# A minibinder against D-alanine--poly(phosphoribitol) ligase subunit 2

The binder covered a helix and a neighbouring stretch, mostly loop, on D-alanine--poly(phosphoribitol) ligase subunit 2. This surface combined aliphatic and small hydroxyl-bearing side chains with a lysine and an acidic edge. All structures and outcomes on this page were computed rather than measured.

Target sequence: MEGIEKTVHAYILDEFLPGEDPAELTDQTPLITGGILDSITTLKLVTFLEDHYNITVEAHEAGVDHLDSIRQIADLVAEKTRAA

Starting binder sequence: PQRIERERAKVRGRMRILLALLLAGMGAGMSPEELTEEIARVIETHFPDELRPAGMSPRDVRRSAAEVVAAA

Here is the predicted structure of the unmutated complex.
């Protein structure tokens, strides 16, 4: 869990928040509802997760219910890797 | 041929996720034709490296996007 959160934190910071203070992005920061992710950047994040963790994200999982915070994303990835 | 179809299935998966995101957000007022064009545009613009292994021309991308939209 902690490793997943660190990996996702680095990805979001490097790809979508270049030059921002890392401390401003927490594991509970609202990503989609907070305007950090839009449709294109959310799809890029999902693609990263699928490739990095060798998992499949279903369409119903690609939204605020599962992707609105780093904690939620880590929970989804953990569930997907356990189910594998 | 089986490897190509696996790659095309990955692209269709991306399209389904993008469709879900569009319908939840900006796409609430978009027609099926507008959704199809936007999905095709995003895939071609932001995910071109997935299209070559899938053997998908721009026409193939638009056809697949239209099929994904129609199935929703």
């Amino acid at each position: 869990m902690e490793g997943i959160e660190k990996t996702v934190h680095a990805y979001i910071l490097d790809e979508f928040l270049p030059g921002e203070d890392p401390a401003e992005l927490t594991d509970q920061t609202p990503l989609i509802t907070g305007g950090i992710l839009d449709s294109i950047t959310t799809l890029k994040l999902v693609t990263f997760l699928e490739d990095h963790y060798n998992i499949t994200v279903e369409a119903h999982e690609a939204g605020v219910d599962h992707l609105d915070s780093i904690r939620q994303i880590a929970d989804l990835v953990a569930e997907k890797t356990r189910a594998a | 041929p089986q490897r190509i179809e696996r790659e095309r299935a990955k692209v269709r998966g991306r399209m389904r996720i993008l469709l879900a995101l569009l319908l939840a957000g900006m796409g609430a007022g978009m027609s099926p034709e507008e959704l199809t064009e936007e999905i095709a545009r995003v895939i071609e613009t932001h995910f071109p490296d997935e299209l070559r292994p899938a053997g998908m021309s721009p026409r193939d991308v638009r056809r697949s996007a239209a099929e994904v939209v129609a199935a929703a």

In the starting model, binder helix 1 placed R14, I17 and L18 against target L43, A20 against target A59, and L21 against target S39 and T42. Binder V42 and H46, on helix 2, met target I40, and binder F47 in the following loop lay on target L43, K44 and T47. Both chains had a glutamate at position 50. Each variant was built on the baseline, the best design up to that point, and compared with it.

## Helix 1 and the end of helix 2

R16F was flagged for lower predicted affinity. This helix 1 position only grazed target A59, as either arginine or phenylalanine, so the ring found little to cover. Binder I17 took over the packing on A59 from A20, and binder R14 lost its hydrogen bond to target T47, which suggested an unhelpful shift of the helix.

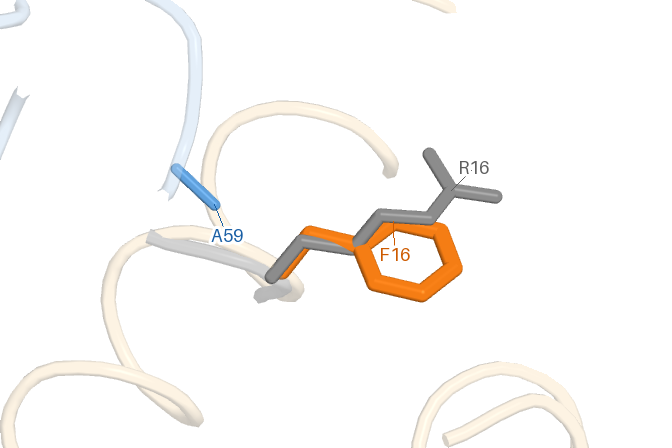
R16F beside target A59, with the old side chain in gray, the new one in orange and the target residue in blue. In every panel, a dashed line is a polar contact in that particular model; the text counts only contacts that most of the models share.

For H46G, predicted affinity fell relative to the baseline. The histidine on helix 2 had rested against target I40 and K44, whereas glycine hardly reached K44. Binder M26 picked up target D38 and S39, while L21 lost S39. The missing side chain probably explained the drop, although glycine also tends to loosen helices.

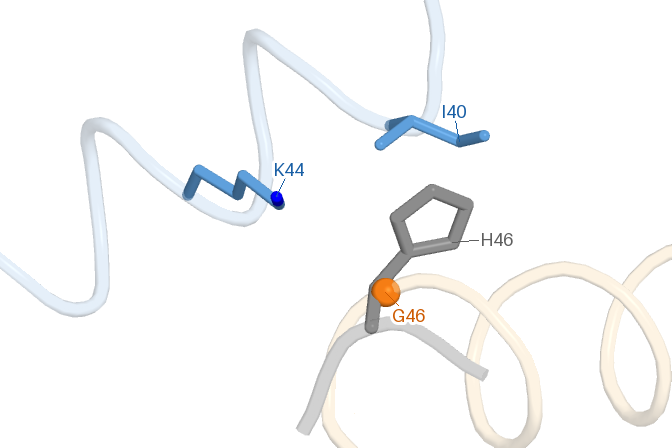
H46G with target I40 and K44.

In the modelled complex, L21K bound far less favorably than the baseline. Leucine on helix 1 had packed against target S39 and T42, and the lysine variant could not be placed reliably. The cost of partly burying a charge was a plausible cause, but there were no contacts to check it against.

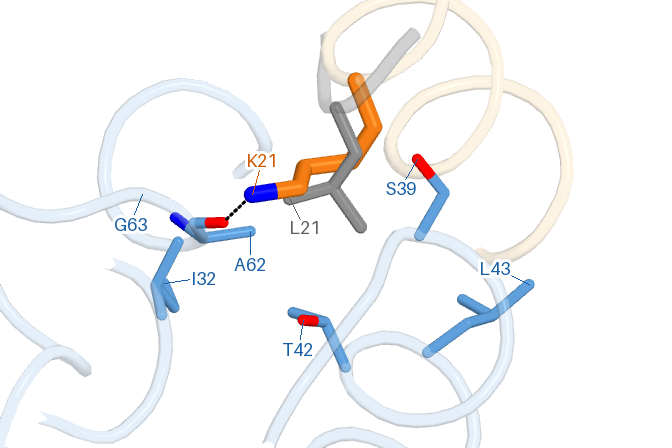
L21K among target residues including S39, T42, L43 and A62.

L21M came out as a weaker predicted binder. Methionine kept the contacts with target S39 and T42 and added L43, so the contacts alone did not explain the loss. The site may have preferred the branched shape of leucine to a more flexible chain.

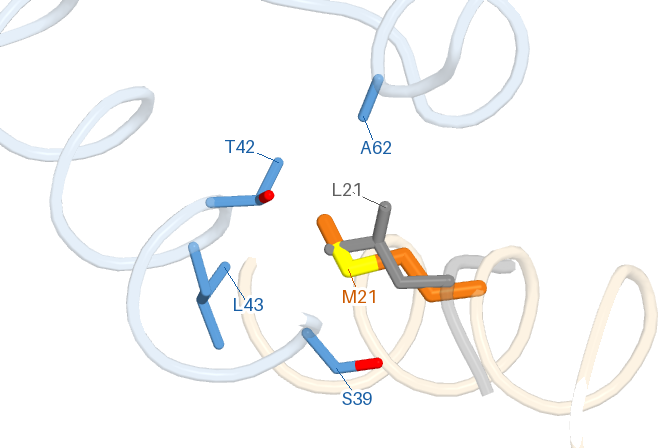
L21M with target S39, T42, L43 and A62.

I17V+H46F+F47I registered a large drop in predicted affinity. In the baseline, I17 had touched target L43 and A62, H46 had touched I40 and K44, and F47 had touched L43, K44 and T47. The variant gave no dependable binding geometry. All the replacements were hydrophobic, but each reshaped a packing residue, and their effects could not be separated.

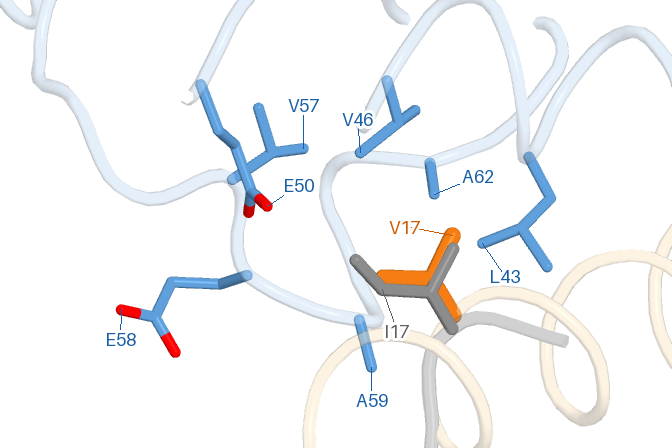
I17V, from I17V+H46F+F47I, near target L43, V46, A59 and A62.

## Around target T47 and the acidic edge

For R14K, predicted affinity rose sharply, and the variant became the baseline. Arginine on helix 1 had packed on target L43 and T47, hydrogen-bonded to T47 and formed salt bridges with target E50 and D51. Lysine retained only the L43 packing and the hydrogen bond, while binder I17 gained target A59. A slimmer side chain may have let the helix seat better, though the contacts did not readily account for so large a gain.

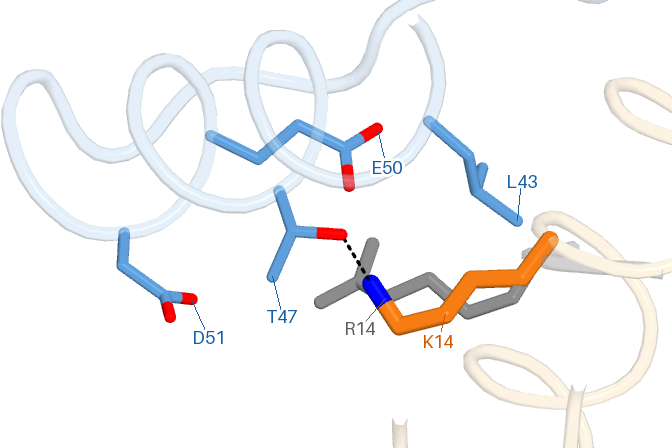
R14K with target L43, T47, E50 and D51.

When modelled with the target, K14W+L18I+H46Y bound much less favorably. It replaced the lysine bonded to target T47, a leucine on target L43 and the histidine over target I40 and K44, and no trustworthy pose emerged. The larger aromatic rings might have crowded the interface, but no single mutation could be blamed.

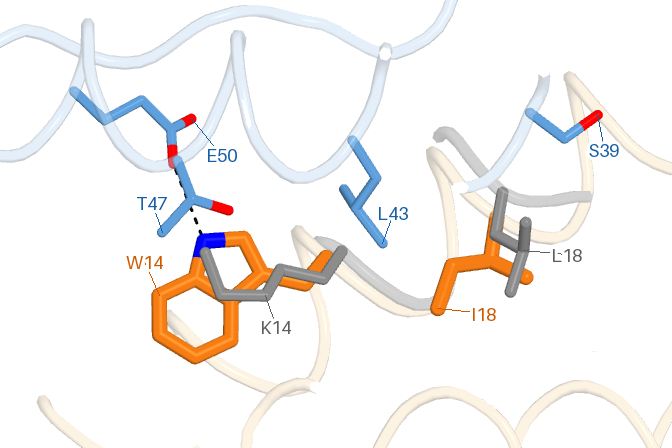
K14W and L18I, from K14W+L18I+H46Y, with target S39, L43, T47 and E50.

G13R turned out about the same in predicted binding and was not kept. Glycine on helix 1 had made no persistent contact, while arginine formed a salt bridge with target E50 and leaned on target T56. Exposed ion pairs often barely repay the cost of shedding water and ordering a long side chain, which may have been the case here.

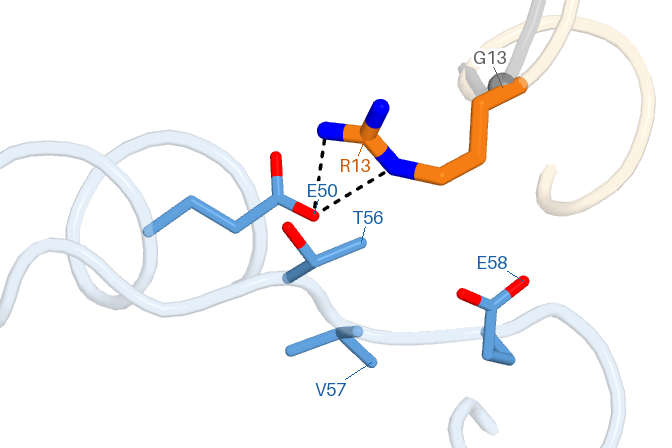
G13R with target E50, T56, V57 and E58.

A20M+F47Y+E50Q was marked down on predicted affinity. Methionine packed on target A59, which alanine had only brushed. Tyrosine kept target L43, traded K44 for T47, and hydrogen-bonded to T47 and the L43 backbone. Glutamine removed a negative charge near target D51. However, binder K14 lost its own hydrogen bond to T47. Competition from the tyrosine hydroxyl was one possible reading, but no variant isolated it.

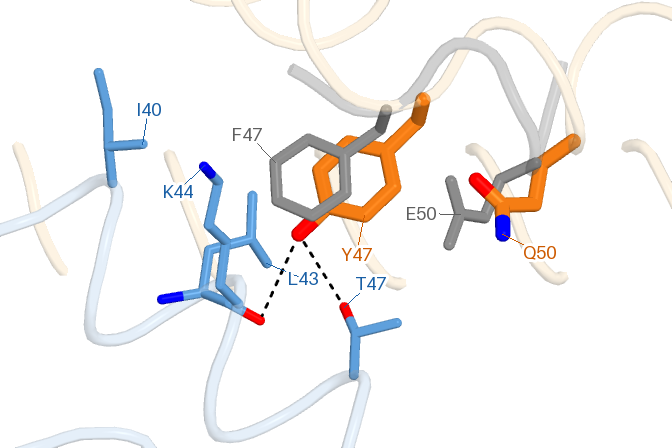
Binder F47Y and E50Q, from A20M+F47Y+E50Q, with target I40, L43, K44 and T47.

For K14V, computed affinity fell steeply. Valine still touched target L43 but had no side-chain donor for target T47. Further along helix 1, I17 lost target A62 and L21 lost target S39. The short, β-branched residue therefore seemed to disturb the seating of the helix as well as removing a polar contact.

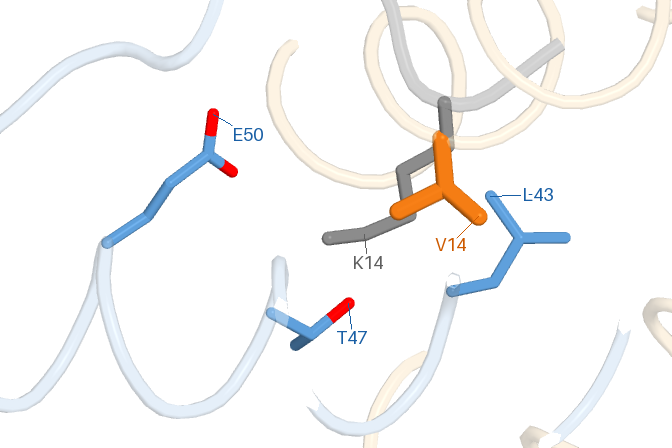
K14V with target L43, T47 and E50.

In the computed complex, binder E50A bound more favorably, and it joined R14K in the baseline. The glutamate on helix 3 had sat near the like charge of target D51. Alanine made no lasting contact with the target, so the benefit most likely came from relieving that repulsion.

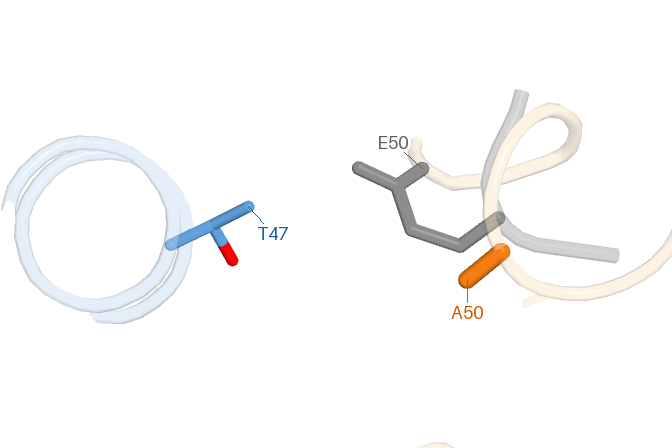
Binder E50A with target T47.

G13R, tried on this updated baseline, left predicted binding about where it was and was again set aside. Where glycine had no stable partner, arginine paired with target E50, packed on target T56 and E58, and hydrogen-bonded to the backbone of target V57. Even this broader reach along the target loop brought no clear net benefit.

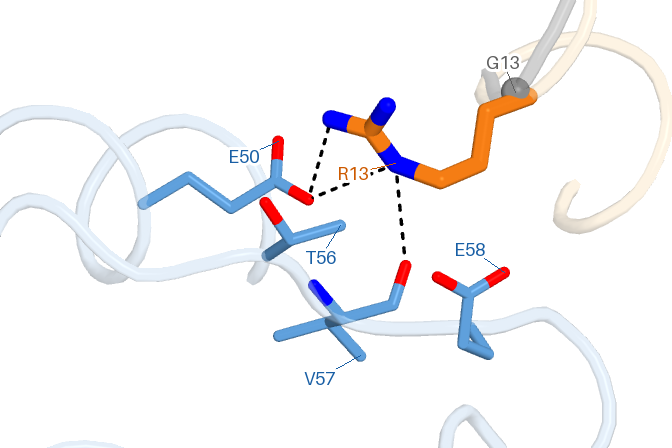
G13R in the binder carrying E50A, with target E50, T56, V57 and E58.

K14Y was flagged for reduced predicted affinity. Tyrosine lay against target L43 and T47 but lacked the lysine's hydrogen bond to T47. Binder F47 gained T47, while L18 lost target L43 and H46 lost target K44. The ring appeared to fit at the expense of neighbouring contacts.

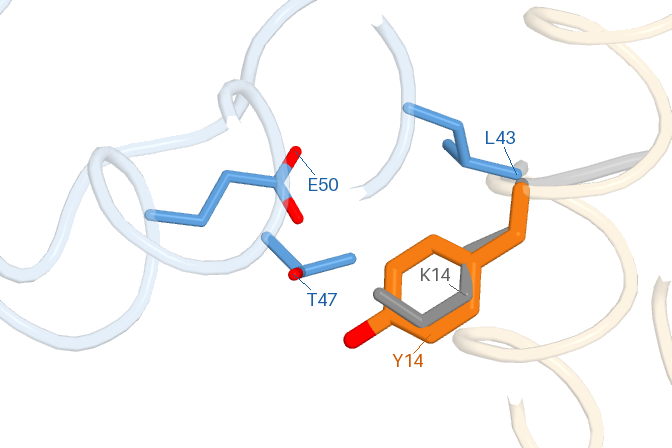
K14Y with target L43, T47 and E50.

## The patch at target I40 and L43, and its rim

For H46I, expected affinity dropped far below the baseline. Isoleucine touched target I40 and K44 just as histidine had, and binder A20 and F47 gained target A59 and T47, respectively. These contacts did not explain the result. The flat, polar imidazole may have suited a site bordered by lysine better than a branched hydrocarbon did.

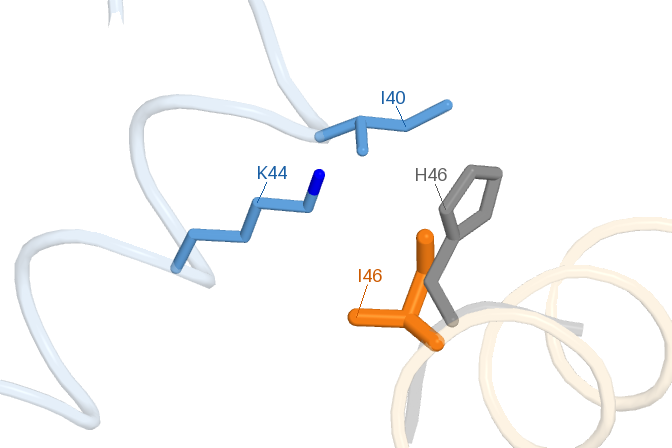
H46I with target I40 and K44.

Modelled against the target, L18I bound far less favorably. Leucine on helix 1 had spanned target S39 and L43, while isoleucine reached only L43. Because the two are isomers, the loss pointed to shape: branching closer to the backbone probably changed the side chain's reach and its fit on the helix.

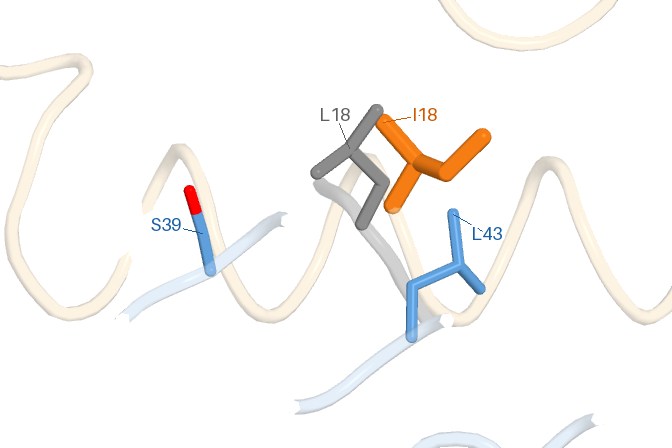
L18I with target S39 and L43.

I17D came out much worse in predicted binding. Isoleucine on helix 1 had occupied a nonpolar patch formed by target L43, A59 and A62. Aspartate kept A62 and made a hydrogen bond to the A59 backbone, but left L43 and brought a negative charge close to target E50. Binder K14 also lost L43, although A20 gained target A59 and L21 gained target A62. Repulsion and poorer coverage of L43 were the likely costs.

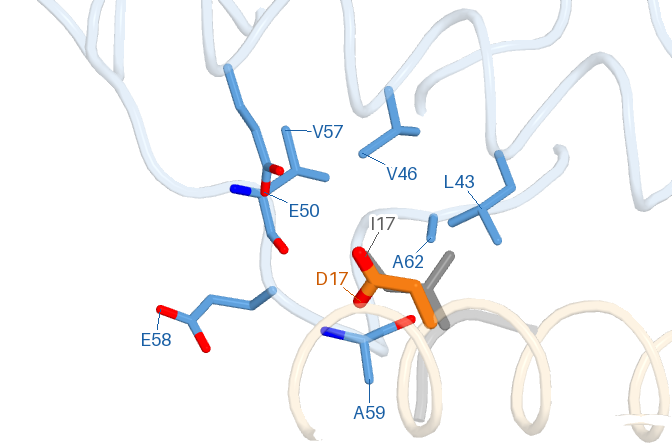
I17D among target residues including L43, E50, A59 and A62.

H46K registered a decline in predicted affinity. Lysine held on to target I40 but gave up the histidine's contact with target K44. Its aliphatic stem could plausibly serve the former, while its positive tip made a poor neighbour for another lysine.

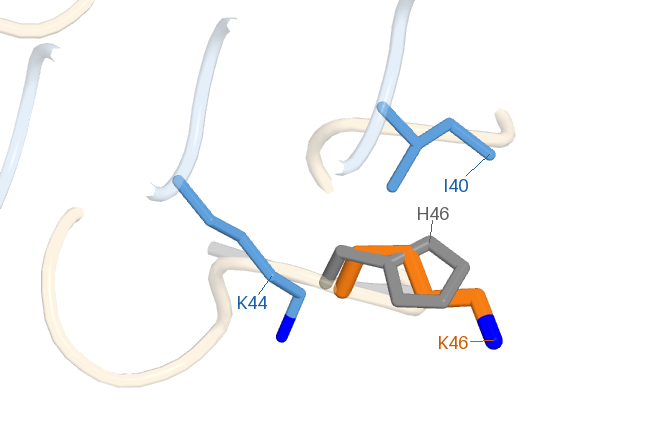
H46K with target I40 and K44.

For K14R+I17N+H46F, predicted affinity fell a long way. The variant had no reliable placement, so the fate of the baseline contacts at these positions was unknown. Asparagine put a polar amide where isoleucine had covered target L43, A59 and A62, and phenylalanine replaced the histidine over target I40 and K44. Either could have contributed, but the effect belonged to the combination.

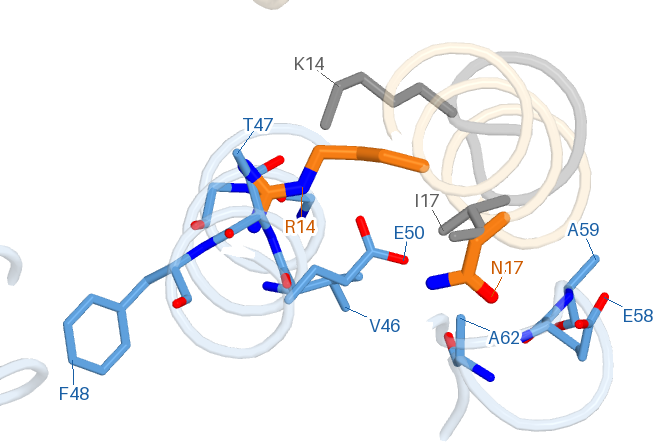
I17N and K14R, from K14R+I17N+H46F laid onto the baseline pose, near target L43, T47, E50, A59 and A62.

In the modelled complex, G13R+K14R+M26P bound more favorably and became the baseline. Unlike glycine, R13 formed a salt bridge with target E50, packed on target T56 and hydrogen-bonded to the backbone of target V57. R14 kept target L43, replaced the hydrogen bond to T47 with packing, and formed salt bridges with target E50 and D51. In the binder loop, P26 just grazed target S39, where methionine had made no regular contact. The arginines may have worked together on the acidic edge, or proline may have stiffened the loop. G13R alone had been neutral, and lysine had earlier far outranked arginine at position 14, so the gain could not be assigned to any one mutation.

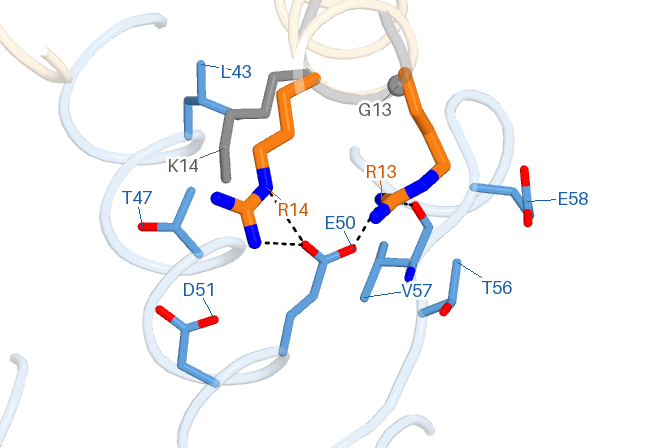
K14R and G13R, from G13R+K14R+M26P, with target L43, T47, E50, D51, T56, V57 and E58.

## The interface as a whole

The best design differed from the start by G13R+M26P+E50A, with position 14 back at arginine. It was predicted to bind far better than the starting design, and its interface was modelled with confidence.

Final binder sequence: PQRIERERAKVRRRMRILLALLLAGPGAGMSPEELTEEIARVIETHFPDALRPAGMSPRDVRRSAAEVVAAA

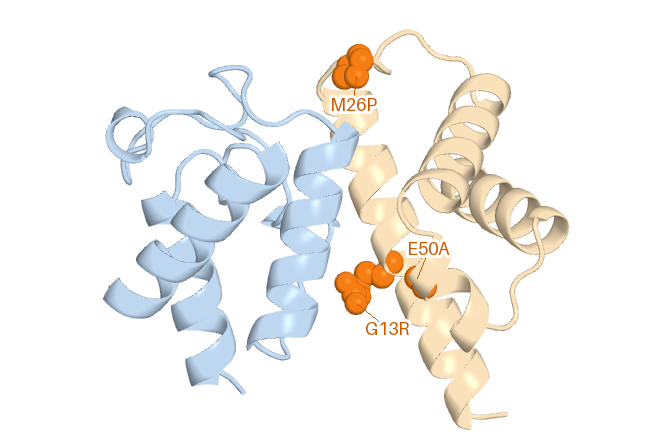
The final complex, with the target in pale blue, the binder in pale orange and the side chains changed by G13R+M26P+E50A as orange spheres.

The predictions favored a closely fitted hydrophobic face on binder helix 1, with I17 over target L43, A59 and A62, L18 against target S39, and L21 against target S39 and T42. Charge was strongly disfavored there in I17D and L21K, and even the conservative L18I and L21M lost ground. At binder position 46, over target I40 and K44, histidine outranked glycine, isoleucine and lysine. Binder V42 and F47 completed the nonpolar packing, although V42 was never mutated and F47 was changed only in combinations.

Toward the target's acidic edge, the predictions favored a long, positive side chain at binder position 14 over valine or tyrosine. Lysine did better in the direct comparison, while arginine served in the best design alongside R13 and P26. They also favored alanine over glutamate at binder position 50, near target D51. The things to avoid were acidic binder residues facing target E50 or D51, and changes to the shape or charge of the central packing residues, even where those changes added contacts.